A binder for this site on bacterial ferrous iron transport protein A has to handle mixed chemistry. Methionine, leucine and phenylalanine sit among arginines and acidic residues, on a surface built from helices, strands and loops. Covering the greasy groups is generally favorable, but taking water away from a neighboring charge is costly unless it finds a new partner.

Target sequence: MKQNDAQKKTITLEDLQPGDEAIISGYSEEIADELRLLEMGLIIGSAVRMIRRAPLGDPLQIRIRGFDLSLRRNVARGILATPTPLK

Starting nanobody: QVQLVESGGGLVQAGGSLRLSCAASGRTSSLKATGWFRQAQGKEREFVATIFKSGDIMYYTNSVKGRFTISRDDATNTVYLQMNSLKPEDTAIYYCAAIERPKGVFPPSAEAYDYWGQGTQVTVSS

Predicted structure:
Amino acid sequence: MKQNDAQKKTITLEDLQPGDEAIISGYSEEIADELRLLEMGLIIGSAVRMIRRAPLGDPLQIRIRGFDLSLRRNVARGILATPTPLK
Amino acid sequence: QVQLVESGGGLVQAGGSLRLSCAASGRTSSLKATGWFRQAQGKEREFVATIFKSGDIMYYTNSVKGRFTISRDDATNTVYLQMNSLKPEDTAIYYCAAIERPKGVFPPSAEAYDYWGQGTQVTVSS
Repeated sequence: MKQNDAQKKTITLEDLQPGDEAIISGYSEEIADELRLLEMGLIIGSAVRMIRRAPLGDPLQIRIRGFDLSLRRNVARGILATPTPLK
Repeated sequence: QVQLVESGGGLVQAGGSLRLSCAASGRTSSLKATGWFRQAQGKEREFVATIFKSGDIMYYTNSVKGRFTISRDDATNTVYLQMNSLKPEDTAIYYCAAIERPKGVFPPSAEAYDYWGQGTQVTVSS
């Protein structure tokens, strides 16, 4: 893993594996509508945990603030995150 | 003005299924999300599930995950709650609710919702 990319390495929620944790850090230009994402509770700084993918790989199921959230892959791909080190 | 009308409630045996419908009428184009809350006798109203207008994001409370599925039909302005593997603990009045004006409130919170239906009773017998 490249050093500077690792420190600020931006992944998407789609990149997470079950059990991974991350902090939402931004939104891609493709998704574009940051206000709608904020209104949907996908707030920068929020901790998320990847739970599983549906059998066909879409949607993803994540946990945020104690609730389960089902995200389509195209949405998850547009939510940027920084991985949280595993304990 | 928006009106929400629930239907599909009833009595069902444990392990059974029901499908609730929430039909919206009025100025429905302004709605951002529609969801379901429930209130069991003697308890506080609790969040069940919500789907946003895009259909790309759905929230569920933990106790219904894997058993309930929320969906929407844009052509009819109707949101559905498919309830499978029902348990006696799911017995409650189910209220449809909708968000029109964003308030910066976390969507599972009842405070986020501007419109509410009358409720429909779901009773799951042992």

All structures and effects on binding here were computed from a model's assessment of the interface, and none was measured. Residues are numbered sequentially along each chain, without an antibody numbering scheme. Each variant was made from, and compared with, the best design so far, called the reference.

In the starting model, the nanobody's CDR2 loop and adjoining framework formed backbone hydrogen bonds with target D68, S70 and R72. Side chains from CDR2 and CDR3 gathered around target M40, while CDR3 also lay against target F67.

## Variant 1: S54→T and Y59→F

Combining S54→T and Y59→F in CDR2 was predicted to be deleterious. Binder S54 had only grazed target R36 and M40, whereas Y59 had rested against target M40 and L69 and hydrogen-bonded to the M40 backbone. The variant could not be placed reliably. Losing the tyrosine hydroxyl was a plausible cause, although the two substitutions were not separated.

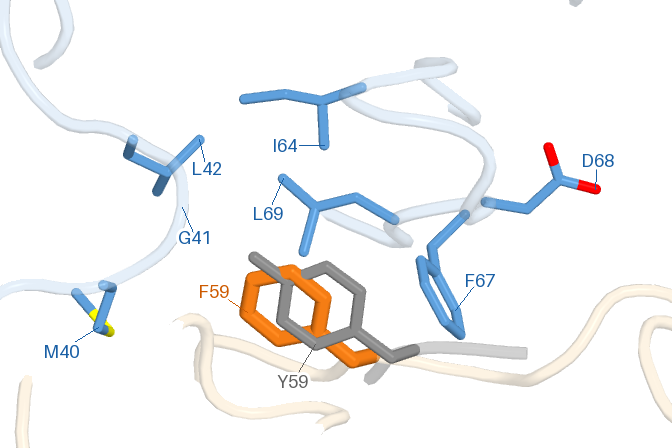
Y59→F near target M40, F67 and L69, with the old side chain in gray, the new one in orange and target residues in blue. In every panel, a dashed line is a polar contact in that particular model; the text counts only contacts that most of the models share.

## Variant 2: M58→Y

M58→Y underperformed in silico. This CDR2 methionine had lain against target S70, and their backbones had shared a hydrogen bond. A rigid aromatic ring may have been harder to accommodate there, but no dependable pose emerged to confirm it.

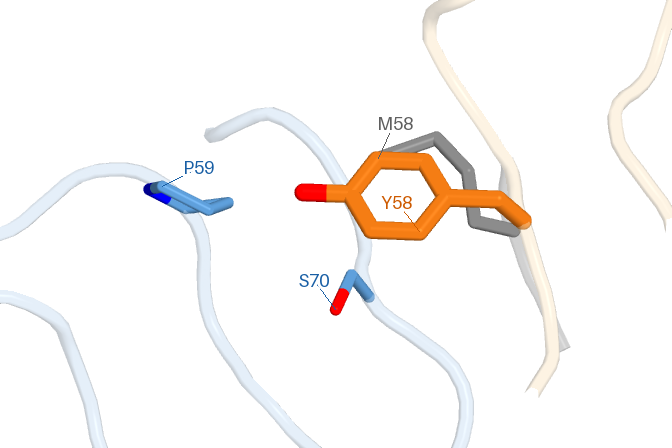
M58→Y beside target P59 and S70.

## Variant 3: M58→A and S109→E

With M58→A in CDR2 and S109→E in CDR3, the modelled interaction got weaker. Alanine removed most of the side chain that had touched target S70, while binder S109 had lacked a steady partner. The new binding geometry was uncertain, and neither substitution could be blamed alone.

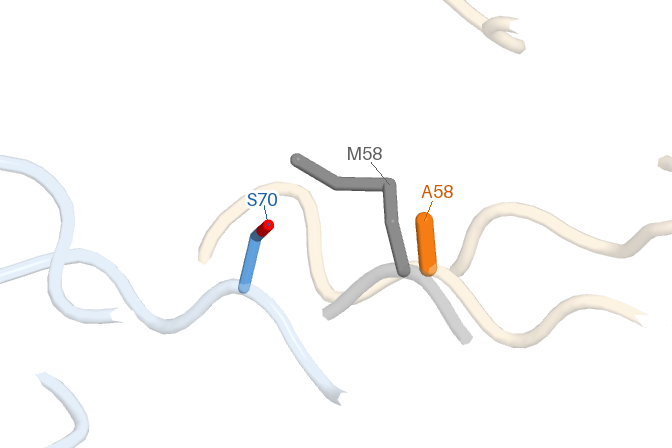
M58→A next to target S70.

## Variant 4: F52→D

F52→D produced a large predicted gain and became the reference. The CDR2 phenylalanine had simply leaned on target M40. Aspartate kept that contact and added a salt bridge to R36 on the same target helix. Elsewhere, binder A33 now reached target M40, and binder Y59 reached target I64. A smaller, acidic side chain probably helped by pairing with the arginine and letting its neighbors settle closer.

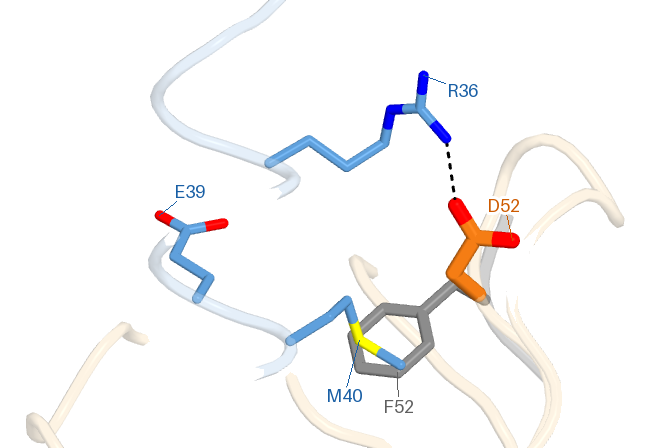
F52→D with target R36, E39 and M40.

## Variant 5: D56→R

The charge reversal D56→R came out behind in the prediction. In the reference, this CDR2 aspartate also formed a salt bridge with target R36. Arginine preserved the backbone hydrogen bond to target R72 and the packing against R72 and V75, and added contact with target N74. That apparently did not repay the loss of the salt bridge.

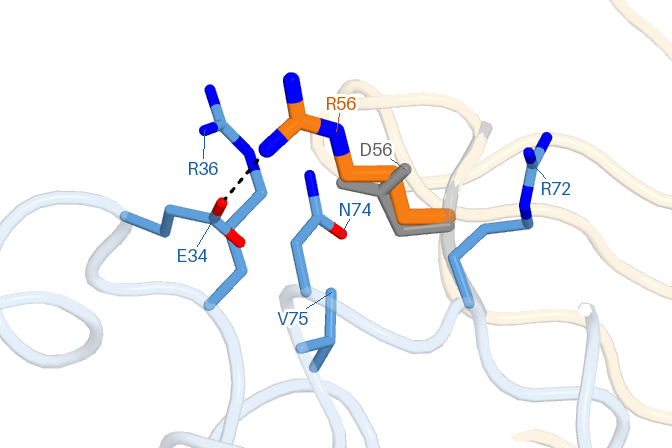
D56→R among target R36, R72, N74 and V75.

## Variant 6: G55→S and P107→L

Together, G55→S and P107→L caused a large predicted loss. Binder G55 in CDR2 had brushed target R72, and P107 in CDR3 had sat against target M40. No reliable pose remained. Glycine permits unusual backbone angles and proline restricts them, so either replacement could have disturbed a loop.

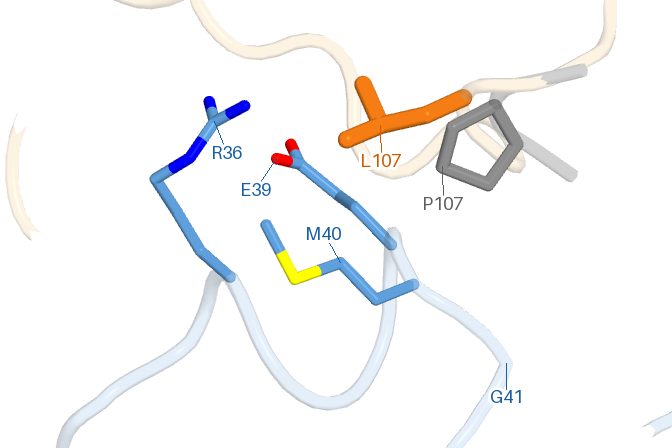
P107→L near target E39, M40 and G41.

## Variant 7: G55→R

G55→R alone underperformed by a wide margin in silico. Glycine's marginal contact with target R72 gave way to arginine packing against target V75, which did not itself explain the loss. The loop may have needed glycine's flexibility or small size, an interpretation also consistent with variant 6.

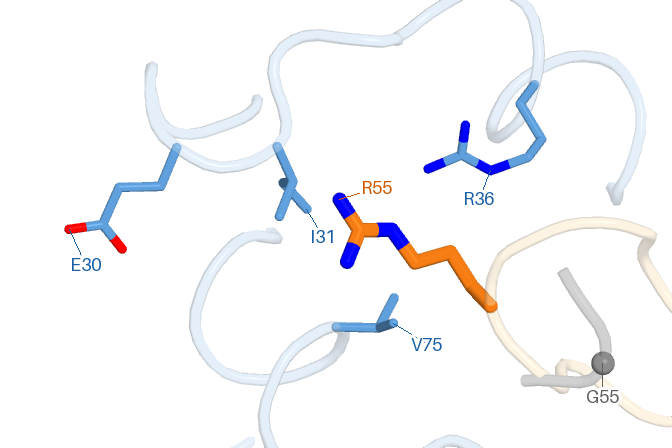
G55→R with target E30, I31, R36 and V75, the old binder overlaid on the new pose.

## Variant 8: I57→W

I57→W was predicted to be strongly deleterious. The CDR2 isoleucine had nestled among target M40, L42 and L71, a hydrophobic patch well suited to a branched aliphatic group. Tryptophan is also hydrophobic but was probably too bulky, and the model found no convincing placement for the variant.

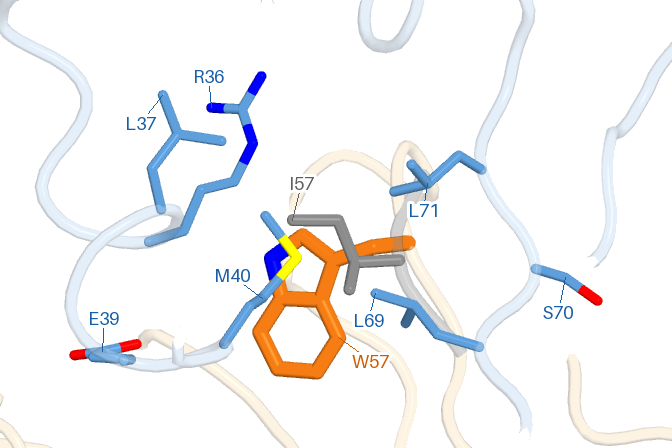
I57→W amid target L37, M40, L69 and L71.

## Variant 9: P108→R

The modelled interaction became much weaker with P108→R. This CDR3 proline had rested on target F67, and its replacement left the pose unresolved. A long, charged side chain plausibly sacrificed both compact packing against the ring and the loop's stiffness.

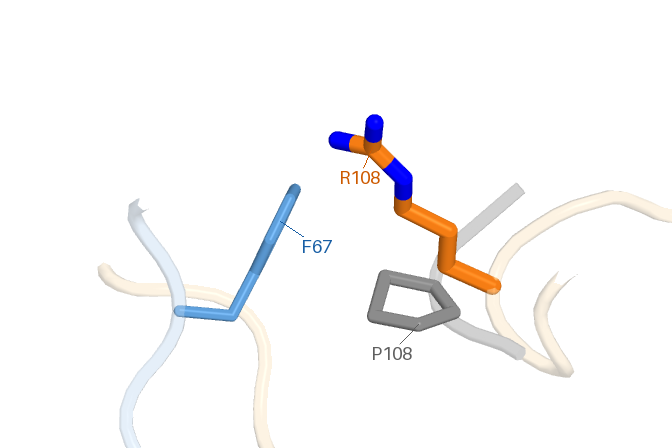
P108→R beside target F67.

## Variant 10: R101→K and P107→V

The CDR3 pair R101→K and P107→V gave a predicted loss. Neither arginine nor lysine at binder position 101 held a steady target contact, and valine touched target M40 as proline had. The contacts therefore left this result unexplained.

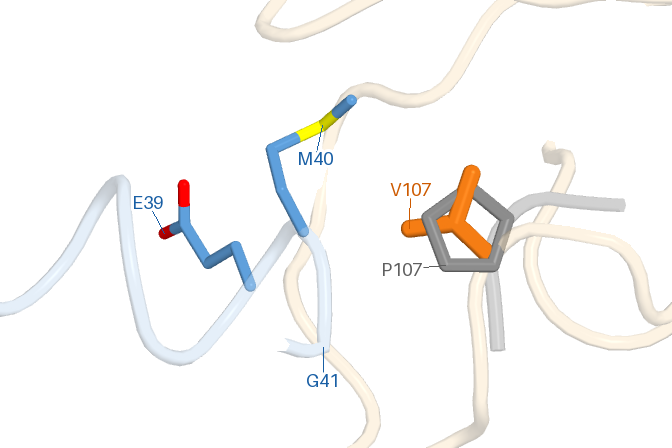
P107→V with target E39, M40 and G41.

## Variant 11: D56→Y and P107→A

Pairing D56→Y with P107→A put the design far behind in the prediction. Tyrosine removed the charge that had paired with target R36, at a position that also touched target R72 and V75. Alanine removed the proline ring that had met target M40. Either could have mattered, and there was no trustworthy pose to inspect.

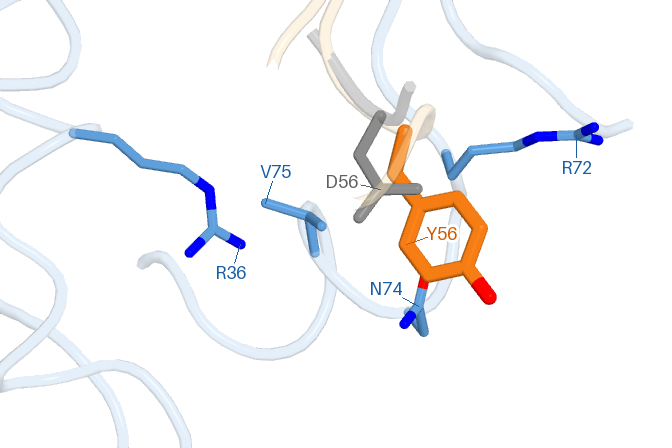
D56→Y near target R36, R72, N74 and V75.

## Variant 12: V105→T

V105→T was predicted to be neutral and was not kept. The CDR3 valine had only skimmed target E39, and threonine had no persistent contact. A similarly shaped side chain at the fringe of the interface apparently made little difference.

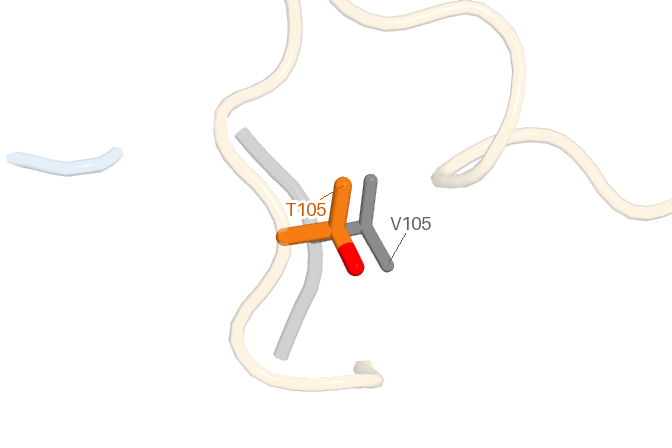
V105→T, with no target residue close enough to be drawn.

## Variant 13: K32→V and A33→H

In CDR1, K32→V with A33→H brought a large predicted loss. Binder K32 had made glancing contact with target E39, while A33 had fitted against target M40. Histidine may have crowded that methionine, but the pose was uncertain and losing the lysine's charge could also have contributed.

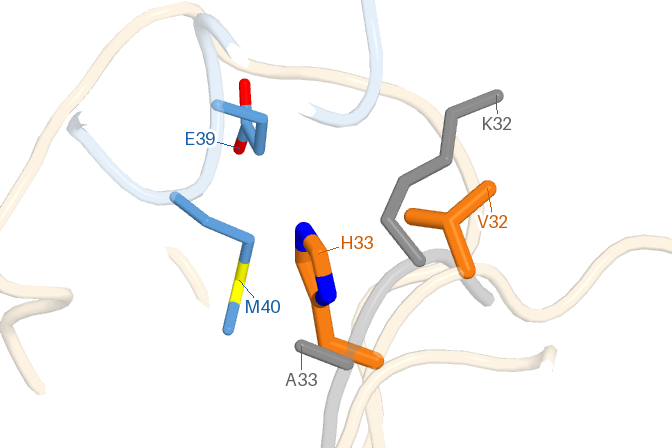
A33→H and K32→V beside target E39 and M40.

## Variant 14: S54→A and S109→E

The combination of S54→A and S109→E outperformed the reference in silico, and both were carried forward. At binder position 54, alanine packed against target R36, which serine had hardly reached. Position 109 still had no steady partner. Better packing on the arginine was the visible explanation, but the gain could not be assigned to either substitution alone.

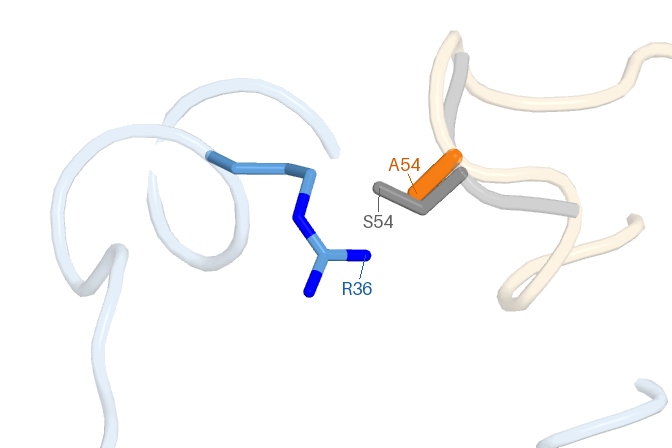
S54→A next to target R36.

## Variant 15: K32→N and A54→L

K32→N together with A54→L weakened the modelled interaction. Asparagine retained the lysine's packing against target E39 and added a hydrogen bond, while leucine still touched target R36. Binder K53 gained a salt bridge to target D33, and binder Y59 reached target F67, but binder A33 lost contact with target M40. That loss, the missing positive charge or leucine's bulk may have outweighed the additions.

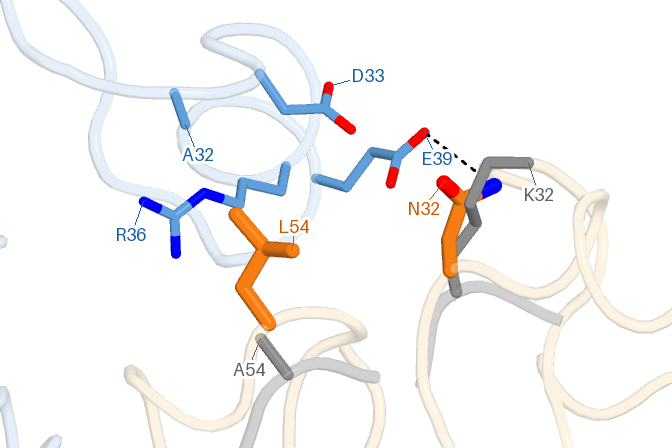
A54→L and K32→N with target A32, D33, R36 and E39.

## Variant 16: M58→A

On its own, M58→A came out about level in the prediction, so methionine stayed. Side-chain packing against target S70 disappeared, but the backbone hydrogen bond survived, suggesting that this position worked mainly through its backbone. The same alanine with binder E109 had fared worse in variant 3, before D52 and A54 were present, so their effect seemed to depend on the surrounding sequence.

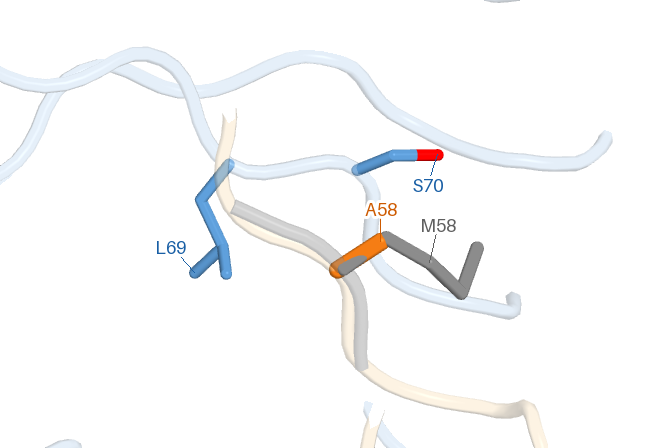
M58→A alongside target L69 and S70.

## Variant 17: Y59→E

A large predicted loss followed Y59→E. Glutamate kept contact with target L69 but lost the tyrosine's hydrogen bond to the target M40 backbone and its packing against M40 and I64. Binder A33 and F47 also parted from target M40 and F67, respectively, and binder Y60 lost its backbone bond to target D68. A new hydrogen bond from binder D56 to target N74 did not compensate. Taken with variant 1, this suggested a role for both ring and hydroxyl.

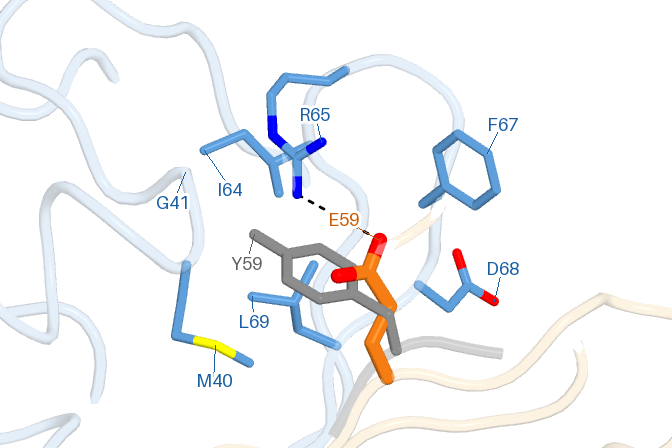
Y59→E among target M40, I64, F67 and L69.

## Variant 18: D52→P and P102→S

D52→P with P102→S was strongly deleterious in the prediction. Binder D52 had paired with target R36 and touched M40, while P102 in CDR3 had lain against target E39. The variant could not be positioned with confidence. Losing the salt bridge was a likely contributor, though adding one proline and removing another could also have reshaped the loops.

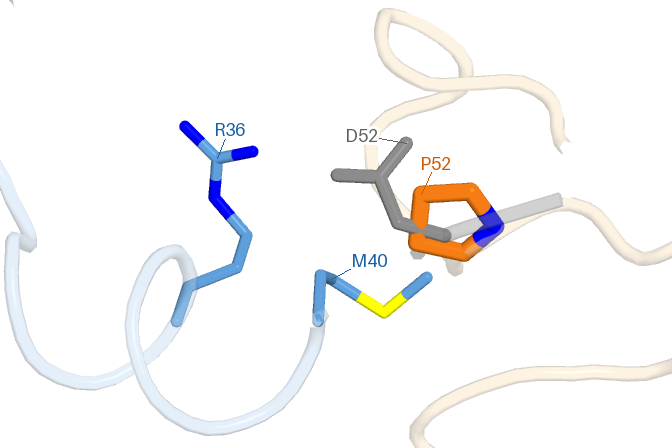
D52→P near target R36 and M40.

## Variant 19: F106→D

F106→D came out ahead in the prediction and was kept. The CDR3 phenylalanine had pressed against target R65 and F67. Aspartate maintained the F67 contact and formed a salt bridge with R65. Binder Y59 exchanged contact with target I64 for F67, which binder F47 no longer touched. As at position 52, an acid seemed to suit an arginine's surroundings better than an aromatic ring did.

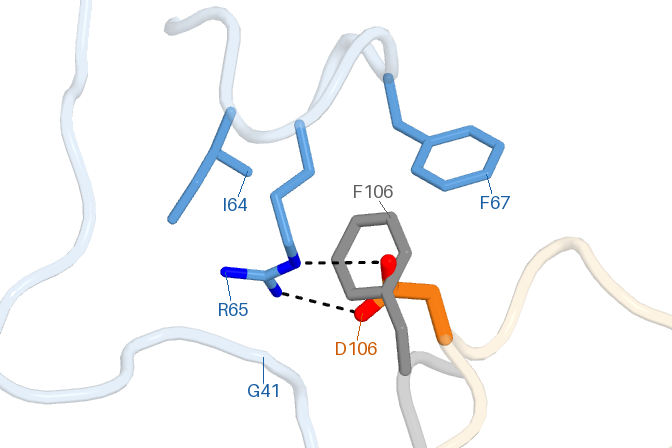
F106→D with target G41, I64, R65 and F67.

## What this target wants from a binder

The best design overall was variant 19, carrying F52→D, S54→A, F106→D and S109→E. It far outperformed the starting nanobody in silico, although confidence in its predicted interface was only moderate.

Final sequence: QVQLVESGGGLVQAGGSLRLSCAASGRTSSLKATGWFRQAQGKEREFVATIDKAGDIMYYTNSVKGRFTISRDDATNTVYLQMNSLKPEDTAIYYCAAIERPKGVDPPEAEAYDYWGQGTQVTVSS

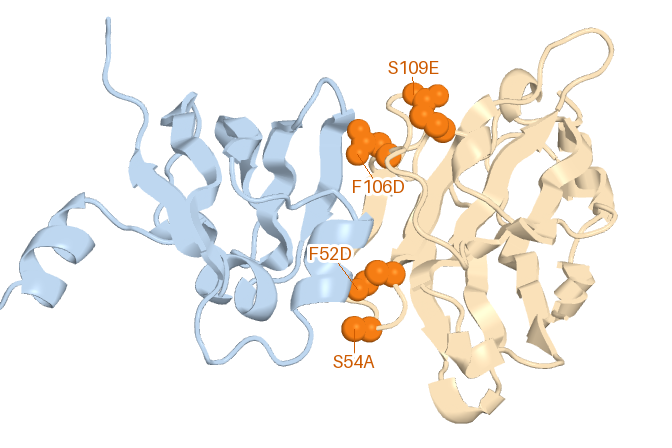
The whole final complex, with the target in pale blue, the binder in pale orange and side chains that differ from the start as orange spheres.

The predictions favored a closely fitted hydrophobic center. Binder A33, I57, Y59 and P107 surrounded target M40, and binder P108 lay against target F67. The preferred set was a small residue at 33, a branched aliphatic at 57, a hydrogen-bonding tyrosine at 59 and prolines at 107 and 108, although 33 and 107 were only changed alongside other positions. Backbone hydrogen bonds from binder 56 and 58 to target R72 and S70 aligned CDR2.

Around that center, the predictions favored complementary charges: binder D52 and D56 for target R36, and binder D106 for target R65. The clearest lesson came from positions 52 and 106, where replacing phenylalanine with aspartate added a salt bridge while preserving a nonpolar contact. In the final model, binder K32 and K53 also paired with target E39 and D33, and a compact alanine at 54 rested on target R36.

The predictions disfavored large aromatics at binder positions 57 and 58, arginine at 55, 56 or 108, and an acid at 59. Negative charge was best placed facing a target arginine, with the packing around target M40 left intact.